Q: Which surface of the target does this binder cover?

A: The target is a FeoA family protein from Chloroflexales. The binder, a 94-residue minibinder, lies along an exposed strand and covers the neighbouring sheet, loops and helices. Every structure and outcome described here is computed rather than measured.

Q: Here is the target sequence: MHSHNTLPLMFVGQGVRARLVGISGSQRTAHRLAELGFVPGVELSVVADSGSALMVAVGDTRLALGYPLAQALLVAVLEKGAS

And here is the starting binder: GVDVDKLLKVDNVSDKVKNKVKEVLDEAFKEDPALGKAVGAVILINDGDSPESKNIGDEILAIVLSKKFKPSQIKPVLDLGEKIWKAIEDVLAQ

The predicted pose of the binder on its target:
Amino acid sequence: MHSHNTLPLMFVGQGVRARLVGISGSQRTAHRLAELGFVPGVELSVVADSGSALMVAVGDTRLALGYPLAQALLVAVLEKGAS
Amino acid sequence: GVDVDKLLKVDNVSDKVKNKVKEVLDEAFKEDPALGKAVGAVILINDGDSPESKNIGDEILAIVLSKKFKPSQIKPVLDLGEKIWKAIEDVLAQ
């Protein structure tokens, strides 16, 4: 299990790169997120945080996510290595 | 212009919530047409047992941005998300 150094996306700092590890929501939520590109292993980053919503980049796509959704996305930060 | 009916994608969401969100989007895009071009889709999912759930924690909102999105629109898009969220809260509290 890749729980070491994992945290909800909402706690990742602006500009920090991360990799999706898992989704803590229901299967309905996980399925819809996968359709948007949120599959385990995908690289993503936080573009902006308004205090109630996050803007996120996944590949060439940008999304604004409400905090309940941002809490469901569990990620590992990629700050340790050049990538 | 922007076709809000095609932009708004819902799953397990009551008509009352869906229609309110549509009103917010229609008004926002009328006031700021550039914002309507920046938004590619609005995804709204009720993760509860039924669409009549009043638990705000079950509502999932994502705004997918189009290729016409520009960095100057980050704040307007986040503000739109806040307006949508507040409208959902108001409907569920009724």
């Amino acid at each position: 299990m890749h729980s070491h150094n994992t945290l909800p996306l909402m706690f990742v700092g602006q500009g920090v790169r991360a990799r999706l590890v898992g989704i803590s929501g229901s299967q309905r939520t996980a399925h819809r997120l996968a359709e948007l590109g949120f599959v385990p292993g995908v690289e993503l980053s936080v573009v902006a945080d308004s205090g109630s919503a996050l803007m996120v980049a996944v590949g060439d796509t940008r999304l604004a996510l409400g905090y309940p959704l941002a809490q469901a996305l569990l990620v590992a930060v990629l700050e340790k290595g050049a990538s | 212009g922007v076709d809000v009916d095609k932009l708004l994608k819902v799953d397990n969401v009551s008509d009352k919530v869906k229609n309110k969100v549509k009103e917010v989007l229609d008004e926002a895009f009328k006031e700021d047409p550039a914002l309507g071009k920046a938004v590619g889709a609005v995804i709204l999912i009720n993760d509860g047992d039924s669409p009549e759930s009043k638990n705000i924690g079950d509502e999932i909102l994502a705004i997918v941005l189009s290729k016409k999105f520009k960095p100057s629109q980050i704040k307007p898009v986040l503000d739109l998300g806040e307006k949508i969220w507040k409208a959902i809260e108001d409907v569920l509290a009724q």

How do they meet?

A: The binder's third strand forms backbone hydrogen bonds with target R62, A64 and G66. On one side, its third helix covers target M55; on the other, its aspartates reach target R28 and R32.

Q: If we change N to Q at binder position 12, a loop residue resting against target R28, do we lose affinity?

A: No, predicted affinity is kept. Q12 adds a hydrogen bond to that arginine, perhaps worth little where water competes. The starting design remains the running best.

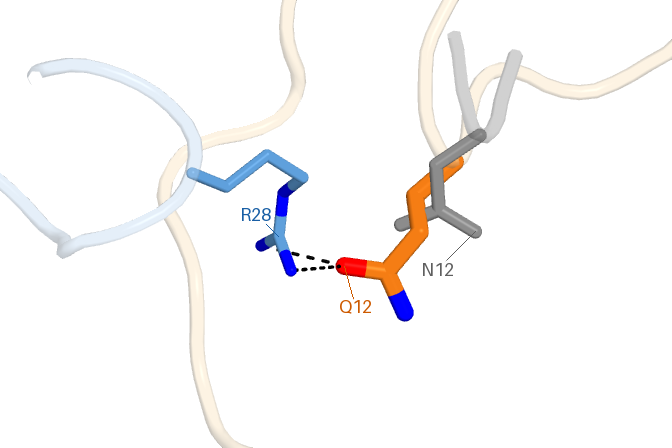
N to Q at position 12, with the old side chain gray, the new one orange and target R28 blue. In every panel, a dashed line is a polar contact in that particular model; the description keeps to bonds found in a majority of the models.

Q: Binder I74, in the third helix, touches target M55. Should I to V at position 74 go into the affinity-maturation round?

A: Not on this evidence; it is predicted to undermine binding severely, and no reliable pose emerges. The contacts don't explain why one methyl group would matter so much here.

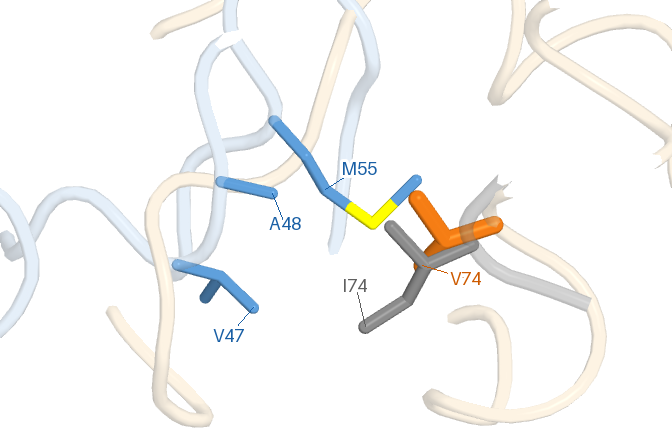
I to V at position 74, overlaid on the earlier pose beside target V47, A48 and M55.

Q: Binder I63 pairs its backbone with target A64. Is I to F at position 63 an improvement or a regression?

A: A large predicted regression, with no dependable placement of the binder. The ring may be hard to accommodate where the strands meet.

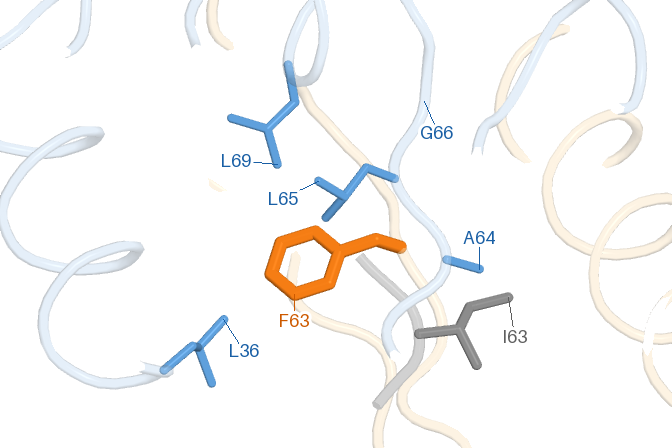
I to F at position 63, near target L36, A64 and L65.

Q: Binder L65 touches target M55 and R62, while binder L78 touches target S50, A53 and M55. Do we lose affinity with L to I at position 65 and L to Y at position 78?

A: Yes, predicted affinity falls sharply, and the pose is uncertain. Either change could disturb the fit around the methionine.

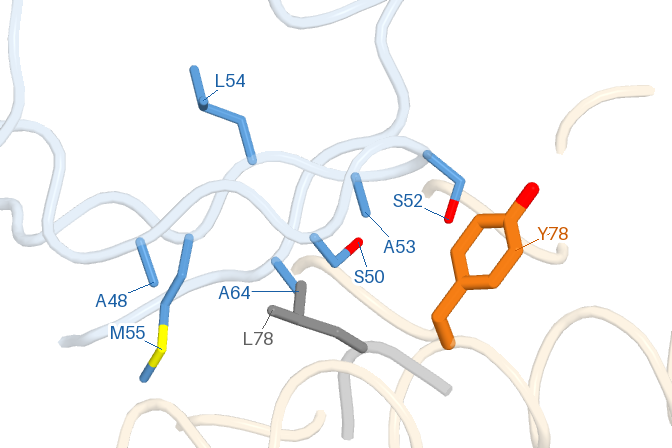
L to Y at position 78, near target S50, A53 and M55.

Q: In the binder's strands, A41 has no steady partner and E59 grazes target P68. Should A to R at position 41 and E to I at position 59 go forward?

A: Yes; together they seem to boost predicted binding, and both enter the running best. Neither gains a contact, so the interface offers no explanation. Better strand formation is one possibility.

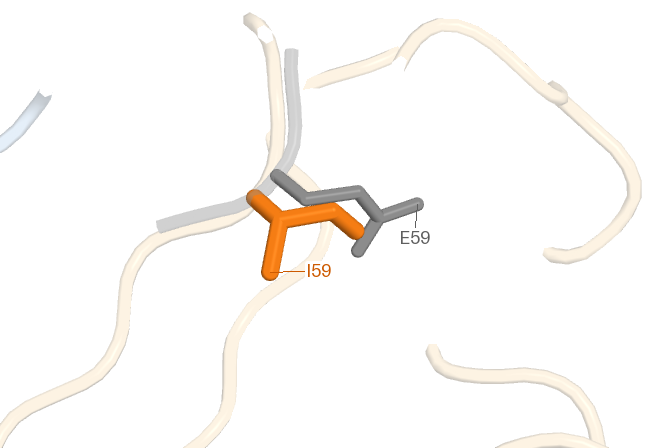
E to I at position 59, with no target residue close enough to show.

Q: Binder I60, in the third strand, leans on target L69. Is I to F at position 60 an improvement or a regression?

A: A predicted improvement, and it is carried forward. F60 reaches target T29, P68, L69 and A72, probably filling the space between two helices more fully. Binder D47 meanwhile trades its salt bridge with target R28 for contact with target G25.

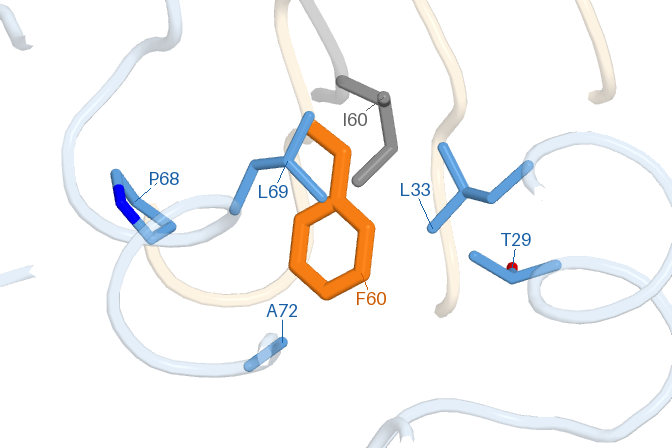
I to F at position 60, among target T29, P68, L69 and A72.

Q: Binder G57 sits in a loop, just brushing target P68. Does G to Y at position 57 cost affinity?

A: Yes, predicted affinity drops steeply, and no convincing pose is found. The loop may need glycine's flexibility or small size.

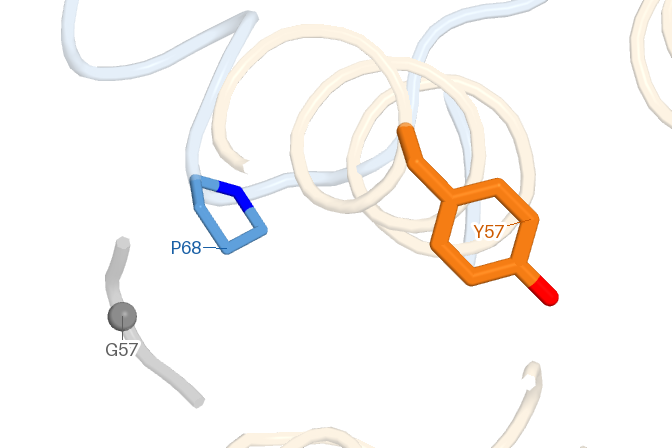
G to Y at position 57, overlaid on the earlier pose beside target P68.

Q: Binder A62 skims target L63, A64, L65 and L69; binder I74 and W85 touch target M55 and P68 respectively. Should we adopt A to V at position 62, I to V at position 74 and W to K at position 85?

A: Yes; the set is predicted to boost binding and becomes the running best. V62 nestles against target L36, L63 and L65, V74 still meets the methionine, and K85 has no steady contact. Filling that leucine patch is a plausible reason, though the credit cannot be assigned. V74, harmful earlier, is tolerated in this setting.

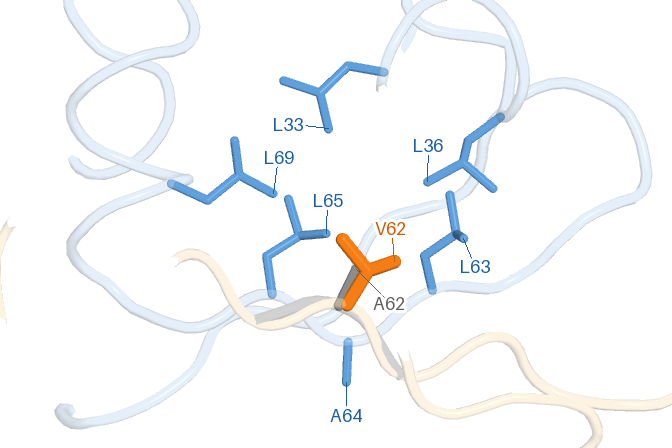
A to V at position 62, facing target L36, L63 and L65.

Q: Binder K9 grazes target R32, F60 lies between the target helices, and binder E82 touches target S52. Is a candidate with K to Q at position 9, F to H at position 60 and E to A at position 82 an improvement or a regression?

A: A predicted regression. Q9 hydrogen-bonds to target R32, but H60 loses target A72, and A82 hardly reaches the serine. A more polar ring may suit the greasy site less well, although the three effects are entangled.

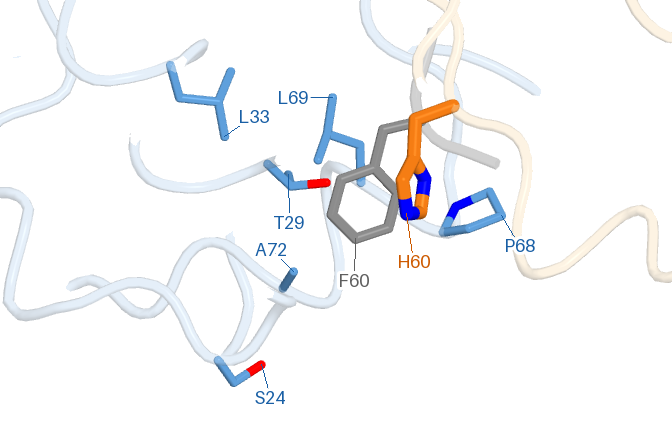
F to H at position 60, among target T29, P68, L69 and A72.

Q: Binder D11 forms salt bridges with target R28 and R32, while binder F60 and I63 touch the target's helices and A64 respectively. Do we lose affinity with D to Y at position 11, F to L at position 60 and I to P at position 63?

A: Yes, computed affinity falls a long way. Y11 touches target R32 but forms no salt bridges, and L60 misses target P68 and A72. P63 keeps a backbone hydrogen bond, though proline generally suits strands poorly. Any of these could contribute.

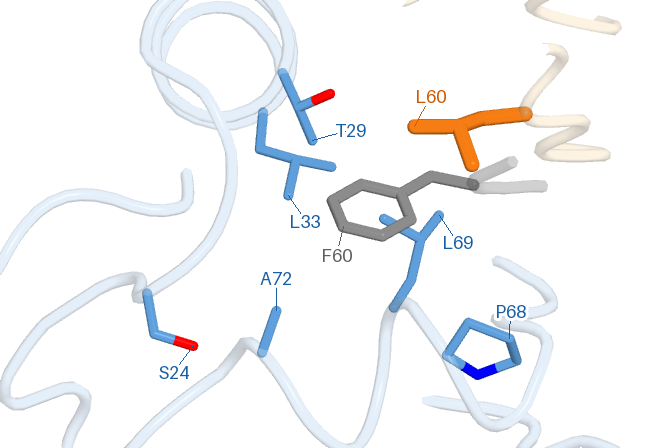
F to L at position 60, among target T29, P68, L69 and A72.

Q: Binder V62 sits on the leucine patch, and I63 on target A64. Should V to W at position 62 and I to M at position 63 go into the maturation round?

A: No; they seem to undermine predicted binding badly. W62 spreads across target R32, L33, L36, F38, L65 and L69, while M63 keeps the old contacts. However, binder I45 and D47 lose contacts around target G25, S26 and T29, suggesting that the added bulk displaces the neighbouring loop.

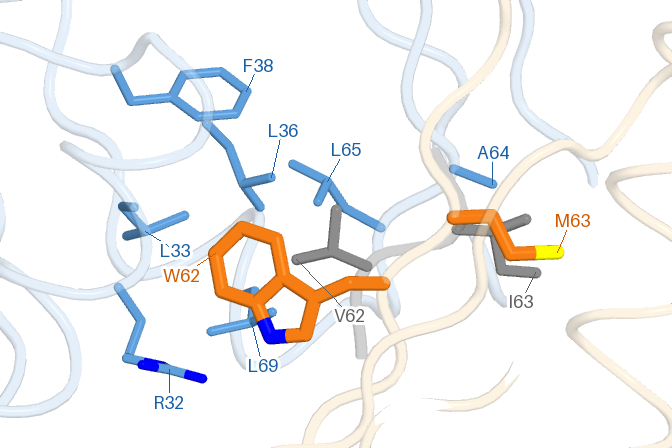
V to W at position 62 and I to M at position 63, near target L33, L36, F38 and A64.

Q: Binder I59 brushes target P68, and binder F69 and V77 touch target M55. How does a candidate with I to F at position 59, F to Y at position 69 and V to W at position 77 compare with the running best?

A: It is a large predicted regression. F59 remains peripheral, Y69 loses steady contact, and W77 reaches target L54, M55 and A64. Larger side chains may overcrowd the cluster around the methionine.

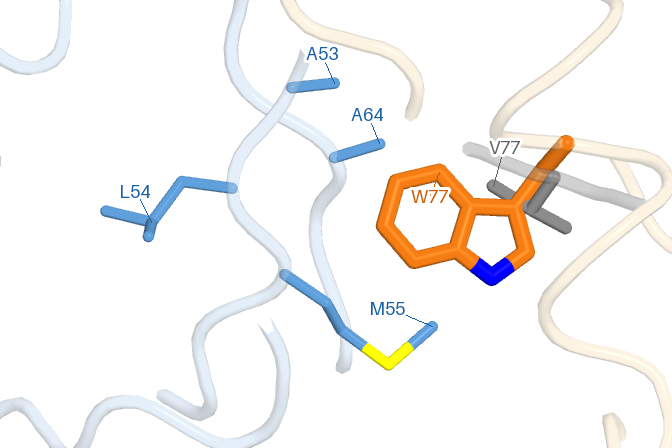
V to W at position 77, near target L54, M55 and A64.

Q: Binder L61 pairs its backbone with target G66. If we make L to G at position 61, do we lose affinity?

A: Yes, modelled affinity falls. That hydrogen bond disappears, and binder F60 slips off target T29. Glycine probably loosens the strand, so a side chain can matter even when the contact runs through the backbone.

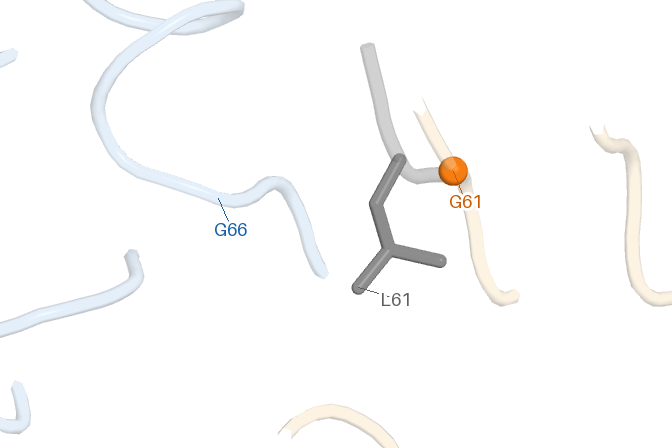
L to G at position 61, opposite target G66.

Q: Binder L78 now covers target A48, S50, A53, L54 and M55. Should L to F at position 78 go forward?

A: It is optional; predicted binding seems unaffected. F78 adds target D49, while binder I63 loses its packing against target A64, perhaps an even trade. The running best keeps L78.

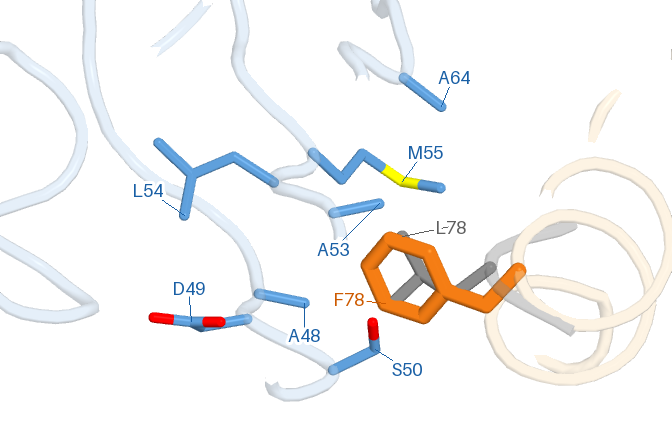
L to F at position 78, near target A48, D49 and M55.

Q: Binder I63 rests on target A64, binder L65 on target M55 and R62, and F69 on the same methionine. Do I to K at position 63, L to Y at position 65 and F to K at position 69 amount to an improvement or a regression?

A: A large predicted regression. K63 and Y65 keep their backbone bonds but lose their packing, and K69 only grazes target R62. Strand pairing apparently needs hydrophobic support, and lysines near that arginine may add repulsion.

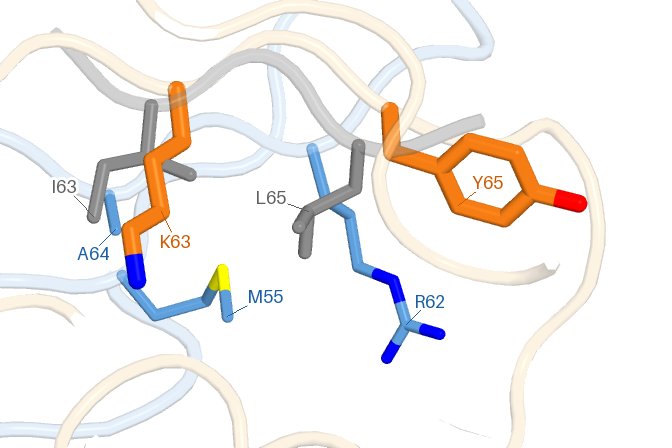
I to K at position 63 and L to Y at position 65, near target M55, R62 and A64.

Q: Binder F60 spans the target helices, and E82 meets target S52. Do F to I at position 60 and E to T at position 82 cost affinity?

A: Yes, predicted affinity falls. T82 hydrogen-bonds to the serine, but I60 loses target T29 and A72. Removing the ring is the likely cause, since introducing it alone helped.

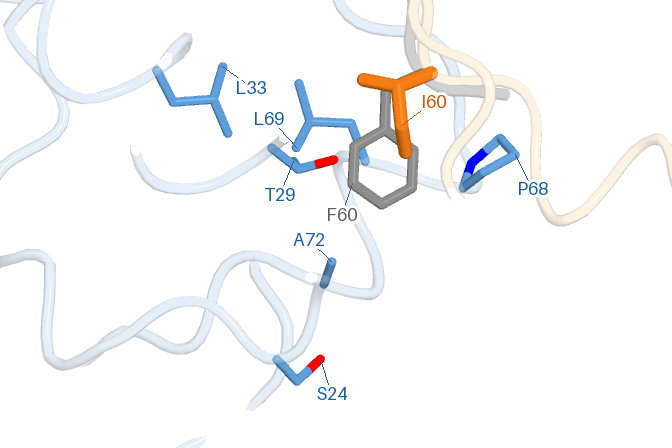
F to I at position 60, among target T29, P68, L69 and A72.

Q: Should E to H at position 82, at that same contact with target S52, go into the maturation round?

A: It is optional; computed binding is about the same. H82 hydrogen-bonds to the serine, possibly just replacing a bond to water. E82 stays.

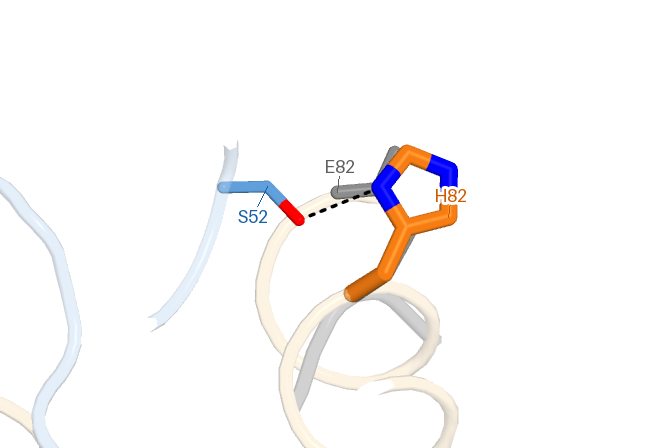
E to H at position 82, beside target S52.

Q: Binder V74 touches target M55. Is V to I at position 74 an improvement or a regression?

A: Neither; it is predicted to perform on par, and V74 stays. I74 makes the same contact, which suggests that the earlier gain from three changes owed more to position 62, position 85 or both.

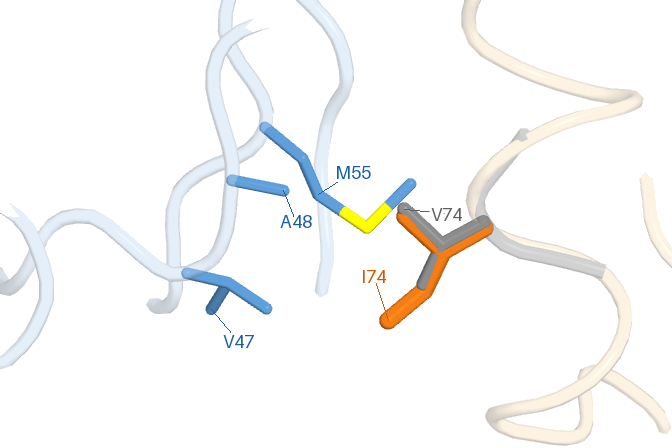
V to I at position 74, near target V47, A48 and M55.

Q: Binder F60, I63 and V74 touch the target's helices, A64 and M55 respectively. Do we lose affinity with F to I at position 60, I to F at position 63 and V to D at position 74?

A: Yes, predicted affinity falls heavily. I60 loses target P68 and A72, F63 keeps the old contacts, and D74 adds a salt bridge to target R62. A charge against the methionine may be costly, but the other two changes have also appeared in poorer candidates.

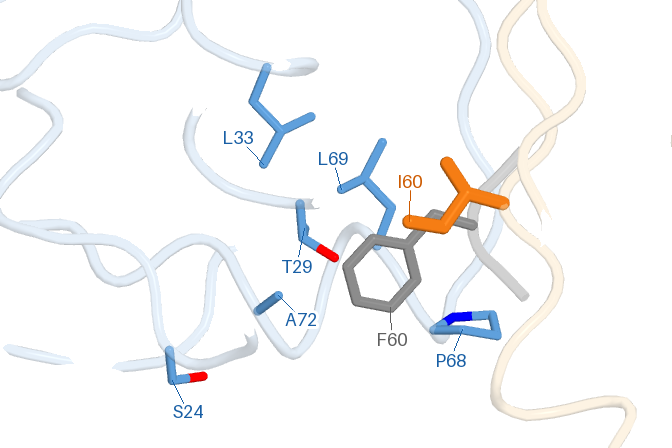
F to I at position 60, near target T29, L33, P68 and L69.

Q: Which design is best overall?

A: The one with A to R at position 41, E to I at position 59, I to F at position 60, A to V at position 62, I to V at position 74 and W to K at position 85. It is predicted to bind far better than the start, with a confidently modelled interface.

Its sequence is: GVDVDKLLKVDNVSDKVKNKVKEVLDEAFKEDPALGKAVGRVILINDGDSPESKNIGDIFLVIVLSKKFKPSQVKPVLDLGEKIKKAIEDVLAQ

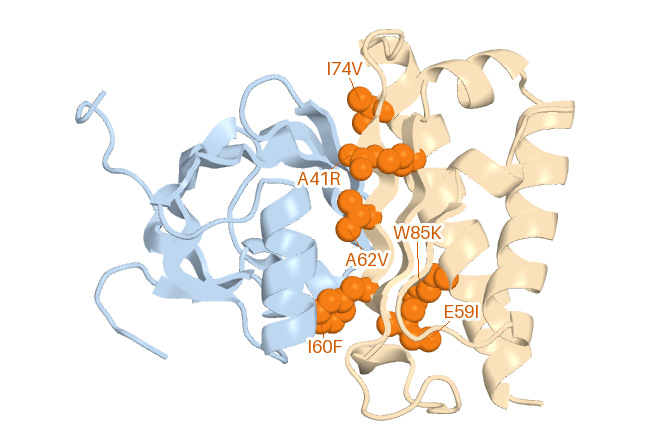
The final complex, with the target pale blue, the binder pale orange and the changed side chains as orange spheres.

Q: What does this target want from a binder?

A: The predictions favor a firm strand, with binder L61, I63 and L65 paired to target G66, A64 and R62. Along it, they favor phenylalanine at position 60, between the target helices, and a compact hydrophobic residue such as valine at position 62, on the leucine patch.

Around target M55, they favor nonpolar side chains at binder positions 65, 69, 74, 77 and 78. In the final setting, position 74 accepts valine or isoleucine, and position 78 leucine or phenylalanine. At the polar edge, the best design keeps D11 against target R28 and R32, and D47 hydrogen-bonded to target S26 and T29.

They disfavor tyrosine at position 57, glycine at 61 and phenylalanine at 63. Less certainly, because the changes came in groups, they disfavor tryptophan at 62 or 77, proline in the pairing strand and charges around the methionine. An extra hydrogen bond or contact does not by itself mean better predicted binding.